Scientist: The starting design is a nanobody against coenzyme PQQ synthesis protein D (PqqD) from Desulfitobacteriaceae.

Target sequence: MSSKSERIGLDSCVGRPKELPTAEVGGEVVMMSLDKGKYFALDSVGSRIWELMEKPQTVKEIIQCLLEEYEVDEQTCRNNVLEFLNKLDEEGLMELIEDR

Starting nanobody: QVQLQESGGGLVQAGGSLRLSCAASGHTVIINAMGWFRQAPGKEREFVGAIRLIFNLTSYADSVKDRFTISRDNAKNTVYLEMNNLKPEDTAVYYCAAGAGGSDDYRRRERYDYWGQGTQVTVSS

In silico complex, binder last:
């Protein structure tokens, strides 16, 4: 599926949904979407993004942090973080914060 | 849930190259990593390489390092294994796998929840 990210861009502010059931197993996050009846697990990189979302942040700010922490080029980081966030959004695992 | 289909296998002479493809479809889960494994007759399935999807972070078995490259095409939900300088010992059925679990232990086959049917690669000497 191509571009369904009109909703989420670099200046979008993103955060964790309220009252999302989560658990941490061995430093990795597991989340449950109650309305979809599914479990979602994140590896260490995905868990780091989840950690950065503890307080609302723009996608650009998240990418900035990740570029300092990982050996990844800016275009790959930007594209793949947006892809990941769009997937979280589709599954109800993140919120757009409209007004900072 | 996730369906994986490998393609690109075949017969090639030693020193040659092949590119395998793995197309993913039917997904309603977050996939954290894609891996390539291979199994020669009479042997156990062994790790070849993996790509962690968030940053395209790749890792390879020592036996294929510097000869094999994993890449992906996000738009097509497809992962590739480019195999160069092939040797007879690379002869095997190659499997694509996808992991929805949260473990970073991407070298273990138990990390992966979905598997393709495999594609045969035969390297003649």
């Amino acid at each position: 599926m191509s571009s369904k990210s009109e909703r989420i861009g670099l200046d979008s502010c993103v955060g964790r949904p309220k009252e999302l059931p989560t658990a941490e197993v061995g430093g990795e996050v597991v989340m449950m979407s109650l309305d979809k009846g599914k479990y979602f697990a994140l590896d260490s990189v995905g868990s780091r993004i989840w950690e950065l979302m503890e307080k609302p942040q723009t996608v650009k700010e998240i990418i900035q942090c990740l570029l300092e922490e990982y050996e990844v080029d800016e275009q790959t980081c930007r594209n793949n973080v947006l892809e990941f966030l769009n997937k979280l959004d589709e599954e109800g695992l993140m919120e757009l914060i409209e007004d900072r | 849930q996730v369906q994986l289909q490998e393609s690109g296998g075949g017969l090639v002479q030693a020193g040659g190259s092949l590119r395998l493809s793995c197309a993913a479809s039917g997904h309603t889960v977050i996939i954290n990593a894609m891996g390539w494994f291979r199994q020669a007759p009479g042997k156990e399935r062994e790790f070849v390489g993996a790509i962690r999807l968030i940053f395209n972070l790749t890792s390879y078995a020592d036996s294929v390092k510097d000869r094999f490259t994993i890449s992906r095409d996000n738009a097509k939900n497809t992962v590739y294994l480019e195999m160069n300088n092939l040797k007879p010992e690379d002869t095997a059925v190659y499997y694509c796998a996808a992991g929805a679990g949260g473990s970073d232990d991407y070298r273990r086959r138990e990390r992966y929840d979905y598997w393709g049917q495999g594609t045969q690669v035969t390297v003649s000497s």

How does it sit?

Colleague: Structures and outcomes here are all computed, with no experiment behind them. Numbering is sequential along each chain, not by an antibody scheme.

In the binder's CDR2, I54 and F55 lie against a hydrophobic patch that includes target V45, I49, L66 and F84, while R52 forms a salt bridge with target D43. In CDR1, I30 rests on target F40 and K87, and N32 hydrogen-bonds to the backbone of target A41. CDR3's D104 bonds to target S44, and framework R72 pairs with target E83.

Each round edits the parent, the best design so far, which is replaced only when predicted affinity rises.

Scientist: The first round makes I54→L, L57→T and T58→A in CDR2. What happens?

Colleague: Predicted affinity rises sharply, and all three carry forward. L54 keeps isoleucine's contacts with target V45, I49 and F84. It now packs against target N80, whose hydrogen bond to the binder backbone shifts to F55. Binder T57 and A58 make no lasting contact. Leucine's shape may suit the patch better, but this round alone cannot assign credit.

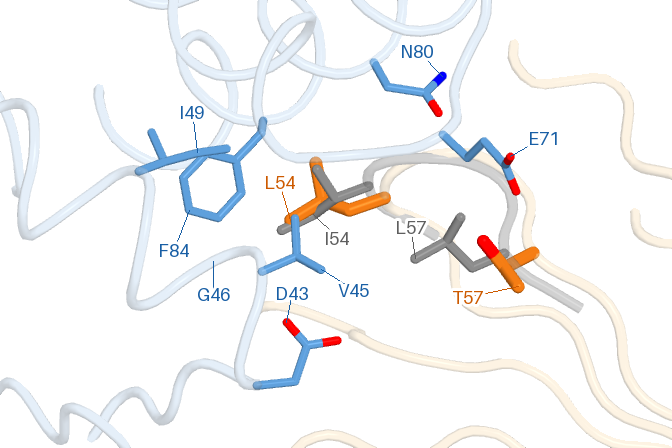
I54→L and L57→T with target V45, I49, E71 and F84, showing old side chains in gray, new ones in orange and target residues in blue. Each close-up shows one of several predicted models, with close polar atoms joined by dashes; the description keeps to bonds found in a majority of the models.

Scientist: What about A100→M in CDR3?

Colleague: Predicted affinity falls. Alanine and methionine both only graze target A41, so the longer side chain gains nothing, though the contacts don't explain the loss.

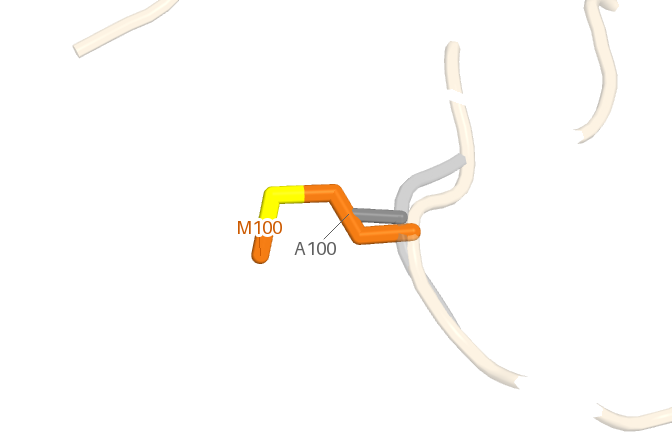
A100→M, with no target residue near enough to draw.

Scientist: And R52→S in CDR2?

Colleague: There is a large fall in predicted affinity, and no reliable pose emerges. Arginine pairs with target D43 and lies against V45. Serine is short and uncharged, so it can presumably do neither.

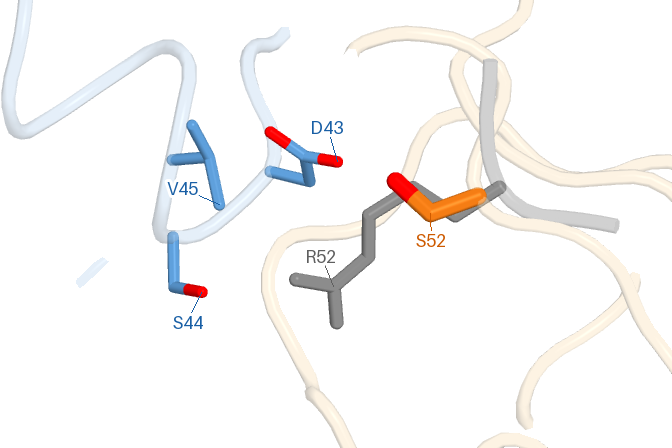
R52→S beside target D43, S44 and V45.

Scientist: How does V29→G in CDR1 fare?

Colleague: Predicted affinity rises, so G29 joins the parent. Valine brushes target F40 and K87, and glycine brushes K87 and E91. The larger changes are next door: binder H27 gains a hydrogen bond to target E91, T28 switches its bond from target K38 to K87, and I30 packs on K87. Removing a branched side chain may let the loop settle differently.

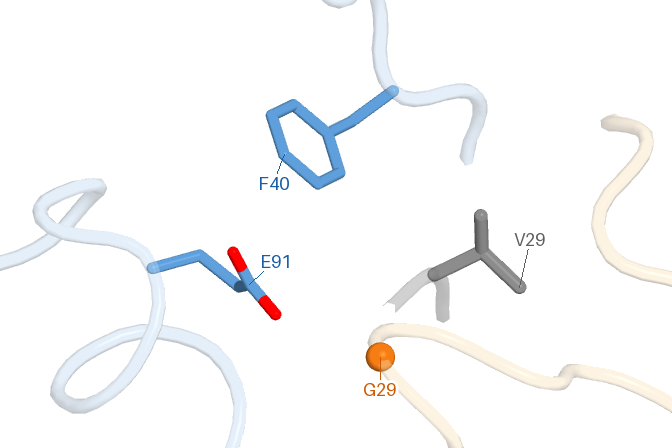
V29→G near target F40 and E91.

Scientist: Suppose L54→I restores the original CDR2 residue.

Colleague: Predicted affinity falls steeply. Isoleucine keeps target V45 and F84 but loses leucine's packing against I49 and N80. The two are isomers, so where the chain branches seems to matter. This suggests leucine supplies much of the first round's gain.

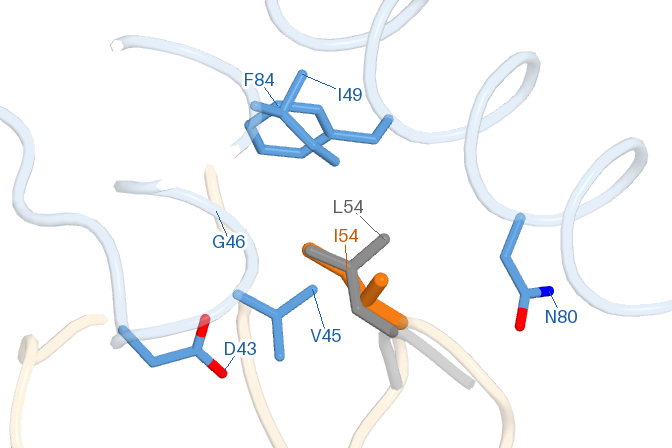
L54→I among target V45, I49, N80 and F84.

Scientist: What does A100→I do in CDR3?

Colleague: Predicted affinity holds about level, and the parent stays. Isoleucine, like alanine, only skims target A41, and binder H27 loses its bond to target E91. Why isoleucine is tolerated when methionine is not remains unclear.

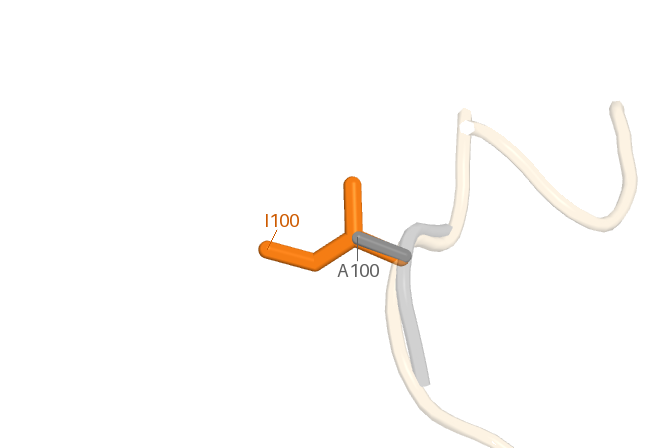
A100→I, with no target residue within drawing range.

Scientist: Now take I30→S in CDR1 with Y106→W and R111→P in CDR3.

Colleague: Together they bring a large fall in predicted affinity, leaving no dependable pose. In the parent, I30 packs against target F40, K87, L88 and E91, Y106 hydrogen-bonds to target D43, and R111 grazes that aspartate. Serine gives up hydrophobic bulk, tryptophan lacks the hydroxyl, and proline restricts the backbone. Any of these could be responsible.

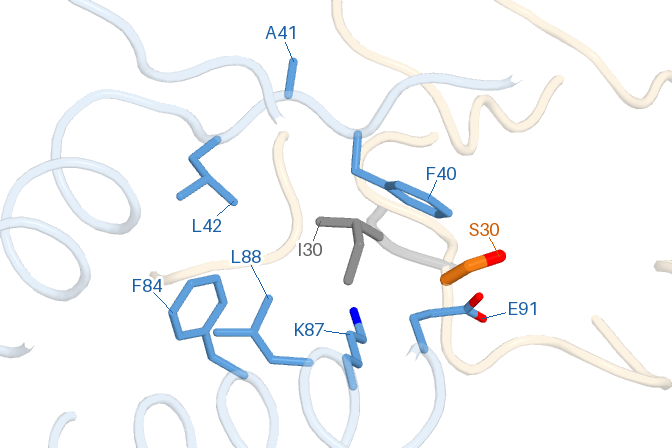
I30→S with target F40, K87, L88 and E91.

Scientist: And N32→K in CDR1?

Colleague: Predicted affinity falls a long way, and the pose becomes uncertain. Asparagine sits against target D43. A positive charge there might look attractive, but lysine is probably too long for the space.

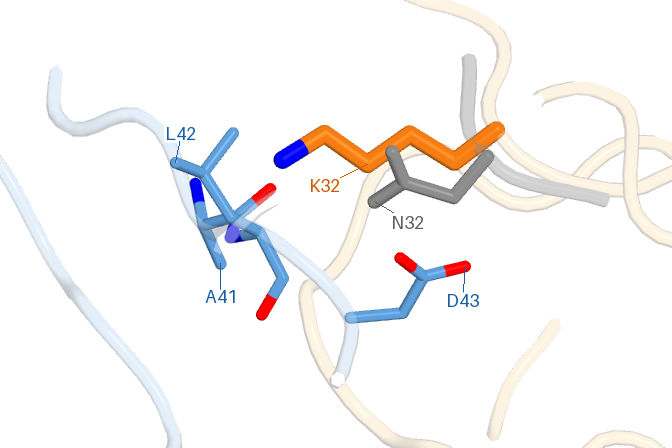
N32→K laid onto the parent's pose, beside target A41, L42 and D43.

Scientist: What if CDR2 takes R52→S, L54→I and F55→Y together?

Colleague: Predicted affinity falls sharply, with no trustworthy pose. The parent's R52 pairs with target D43, while L54 and F55 cover the hydrophobic patch around target V45. The first two edits are each very costly alone, so we learn little about tyrosine.

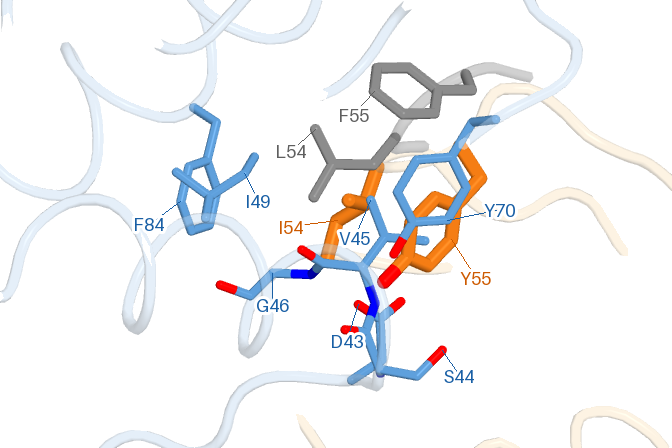
F55→Y and L54→I laid onto the parent's pose, with target V45, I49, Y70 and F84.

Scientist: How about G29→N and I30→F in CDR1, plus Y106→N in CDR3?

Colleague: The combination makes predicted affinity fall. N29 reaches further than glycine, hydrogen-bonding to target E90 and E91. F30 keeps target F40 and E91 but trades K87 and L88 for K38, and N106 loses tyrosine's bond to target D43. Binder T28 and N32 also lose contacts. The new bonds apparently don't compensate, though no single edit can be blamed.

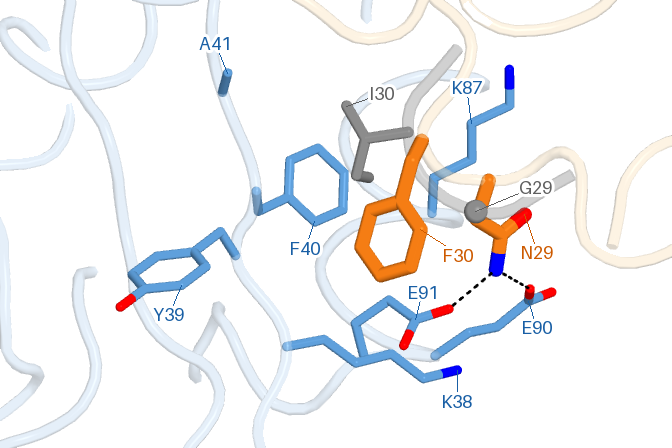
I30→F and G29→N with target K38, F40, K87, E90 and E91.

Scientist: What comes of R52→N in CDR2?

Colleague: A steep fall in predicted affinity, without a credible pose. Asparagine can hydrogen-bond, but like serine it lacks the charge and reach that arginine seems to need for target D43 and V45.

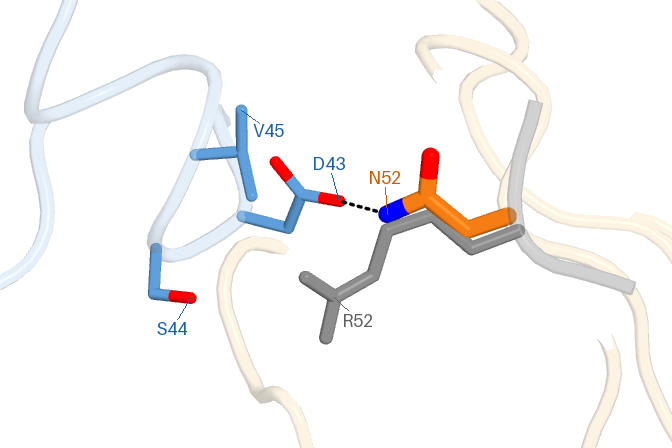
R52→N beside target D43, S44 and V45.

Scientist: And G29→Q in CDR1?

Colleague: Predicted affinity is essentially unchanged, so glycine stays. Glutamine bonds to the backbone of target Y39 and packs on F40, and binder T28 regains its bond to target K38. In exchange, the links from binder H27, T28 and I30 to target E91, K87 and L88 go. The loop appears to have two comparable arrangements.

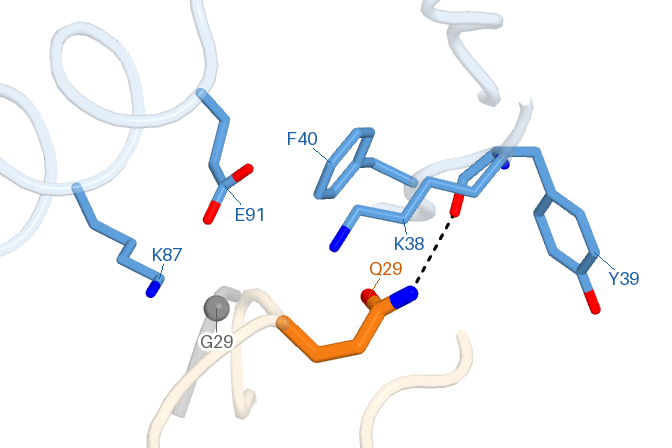
G29→Q with target K38, Y39, F40, K87 and E91.

Scientist: What does R111→N in CDR3 bring?

Colleague: A rise in predicted affinity, and N111 carries forward. Arginine only brushes target D43, and asparagine makes no persistent contact. Binder N32 gains packing on target L42, so the benefit may be indirect, but the contacts explain little.

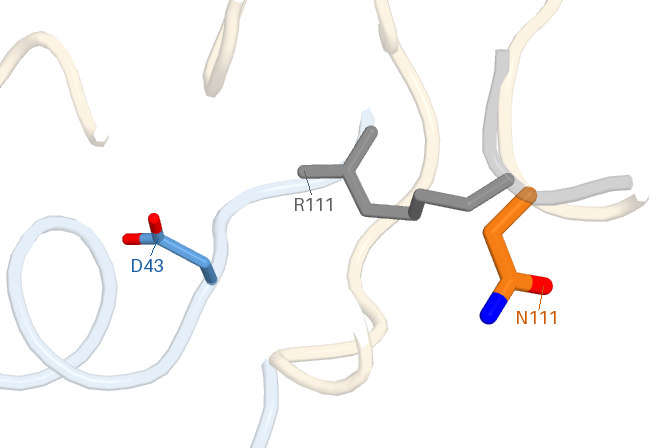
R111→N near target D43.

Scientist: Then N56→R in CDR2?

Colleague: Predicted affinity falls. Both side chains make only glancing contact with target T76 and N80. Arginine finds no partner for its charge, but the contacts show no clear cause.

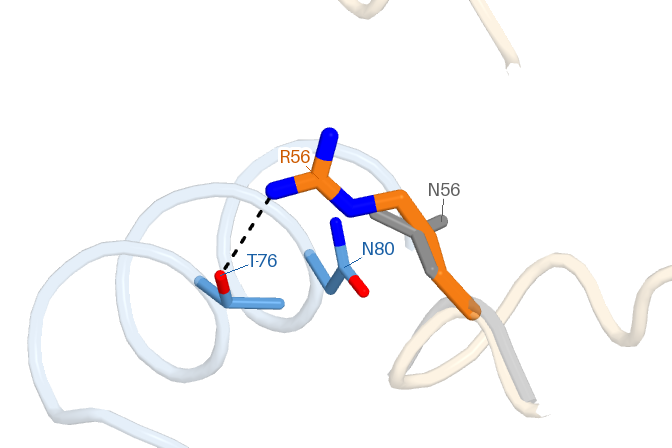
N56→R near target T76 and N80.

Scientist: How does Y106→F in CDR3 compare?

Colleague: With phenylalanine, predicted affinity falls. Tyrosine hydrogen-bonds to target D43 and packs against it, whereas phenylalanine hardly reaches it. Binder N32 also loses its packing on target L42. Only a hydroxyl is removed, which suggests that its bond holds the ring in place.

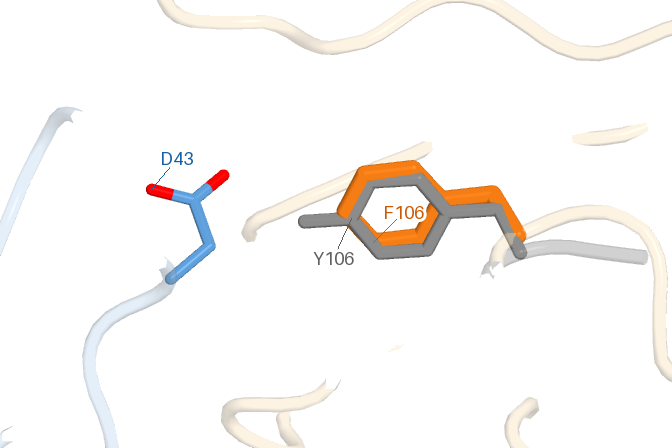
Y106→F beside target D43.

Scientist: What about G29→V in CDR1 with R52→K and A58→T in CDR2?

Colleague: Predicted affinity falls here. Lysine keeps the positive charge but only grazes target D43 and S44, losing arginine's salt bridge, hydrogen bond and packing on V45. V29 touches the target lightly, T58 has no stable contact, and the CDR2 backbone bonds to target N80 rearrange. Valine is already known to trail glycine in the predictions, so lysine's share is uncertain.

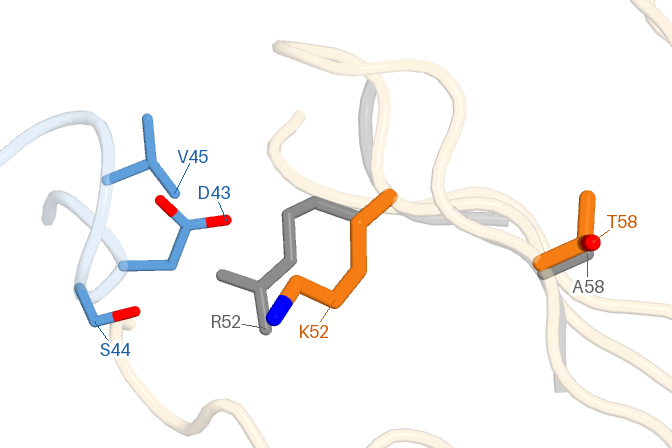
R52→K and A58→T with target D43, S44 and V45.

Scientist: And F55→N in CDR2?

Colleague: The fall in predicted affinity is large, and no convincing pose remains. Phenylalanine nestles among target V45, L66, Y70, V72, C77, N80 and V81. A small polar amide would probably leave that largely hydrophobic pocket underfilled.

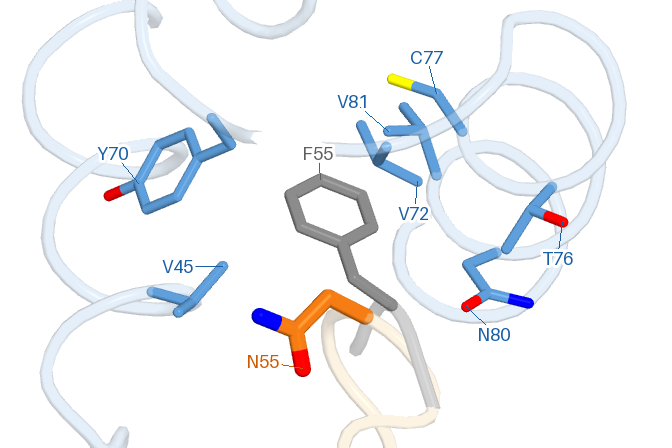
F55→N laid onto the parent's pose, among target V45, Y70, V72, C77 and V81.

Scientist: What happens with G29→E in CDR1?

Colleague: Predicted affinity falls sharply. Unlike glycine, glutamate forms a salt bridge with target K38 and packs on F40, K87 and E91, but that puts its negative charge beside E91's. Binder H27 gains contact with target K38, while I30 loses target K87 and L88, and N32 loses target L42. Since neutral glutamine is tolerated, charge is the likely problem.

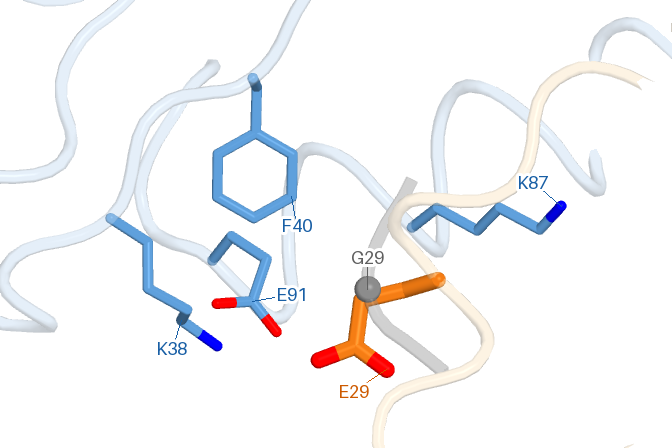
G29→E among target K38, F40, K87 and E91.

Scientist: And N32→S in CDR1, L54→G in CDR2 and Y106→F in CDR3?

Colleague: Predicted affinity falls heavily, and the nanobody adopts a different pose. S32 keeps the bond to target A41's backbone but packs on Y39 and F40 instead of L42 and D43. G54 leaves the hydrophobic patch, its backbone bonding to target E28, and F106 skims target Y39 instead of bonding to D43. Losing leucine plausibly loosens the original pose, but the effects cannot be separated.

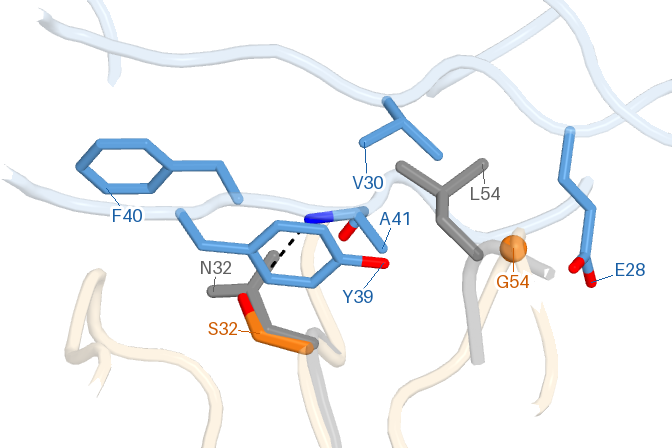
L54→G and N32→S with target E28, Y39, F40 and A41, the old binder laid onto the new pose.

Scientist: Which design comes out best overall?

Colleague: The one carrying V29→G, I54→L, L57→T, T58→A and R111→N. Its predicted affinity is far above the start's, and its interface is modelled with confidence.

Final nanobody: QVQLQESGGGLVQAGGSLRLSCAASGHTGIINAMGWFRQAPGKEREFVGAIRLLFNTASYADSVKDRFTISRDNAKNTVYLEMNNLKPEDTAVYYCAAGAGGSDDYRRRENYDYWGQGTQVTVSS

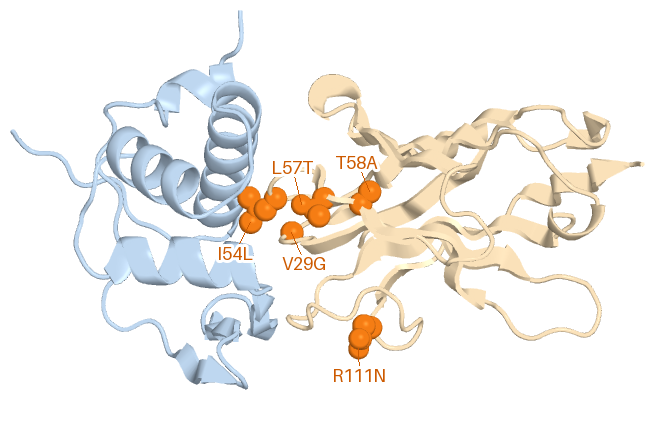
The final complex, with the target pale blue, the binder pale orange and side chains that differ from the start as orange spheres.

Scientist: So what does this target want from a binder?

Colleague: The predictions favor a hydrophobic anchor in CDR2: leucine at 54 against target V45, I49 and F84, and phenylalanine at 55 in the pocket lined by L66, Y70 and V81. Around target D43, they favor arginine at binder 52 for the salt bridge, tyrosine at 106 for its hydroxyl and a compact asparagine at 32. Binder I30 covers target F40 and L88, though it is never edited alone. Binder R72 and D104 keep their links to target E83 and S44 but go untested. At the edges, glycine or glutamine suits binder 29, and asparagine is preferred to arginine at 111.

They argue against isoleucine at binder 54, small polar residues at 52 or 55, lysine at 32 and negative charge at 29. Extra bulk at 100 or arginine at 56 brings no predicted benefit.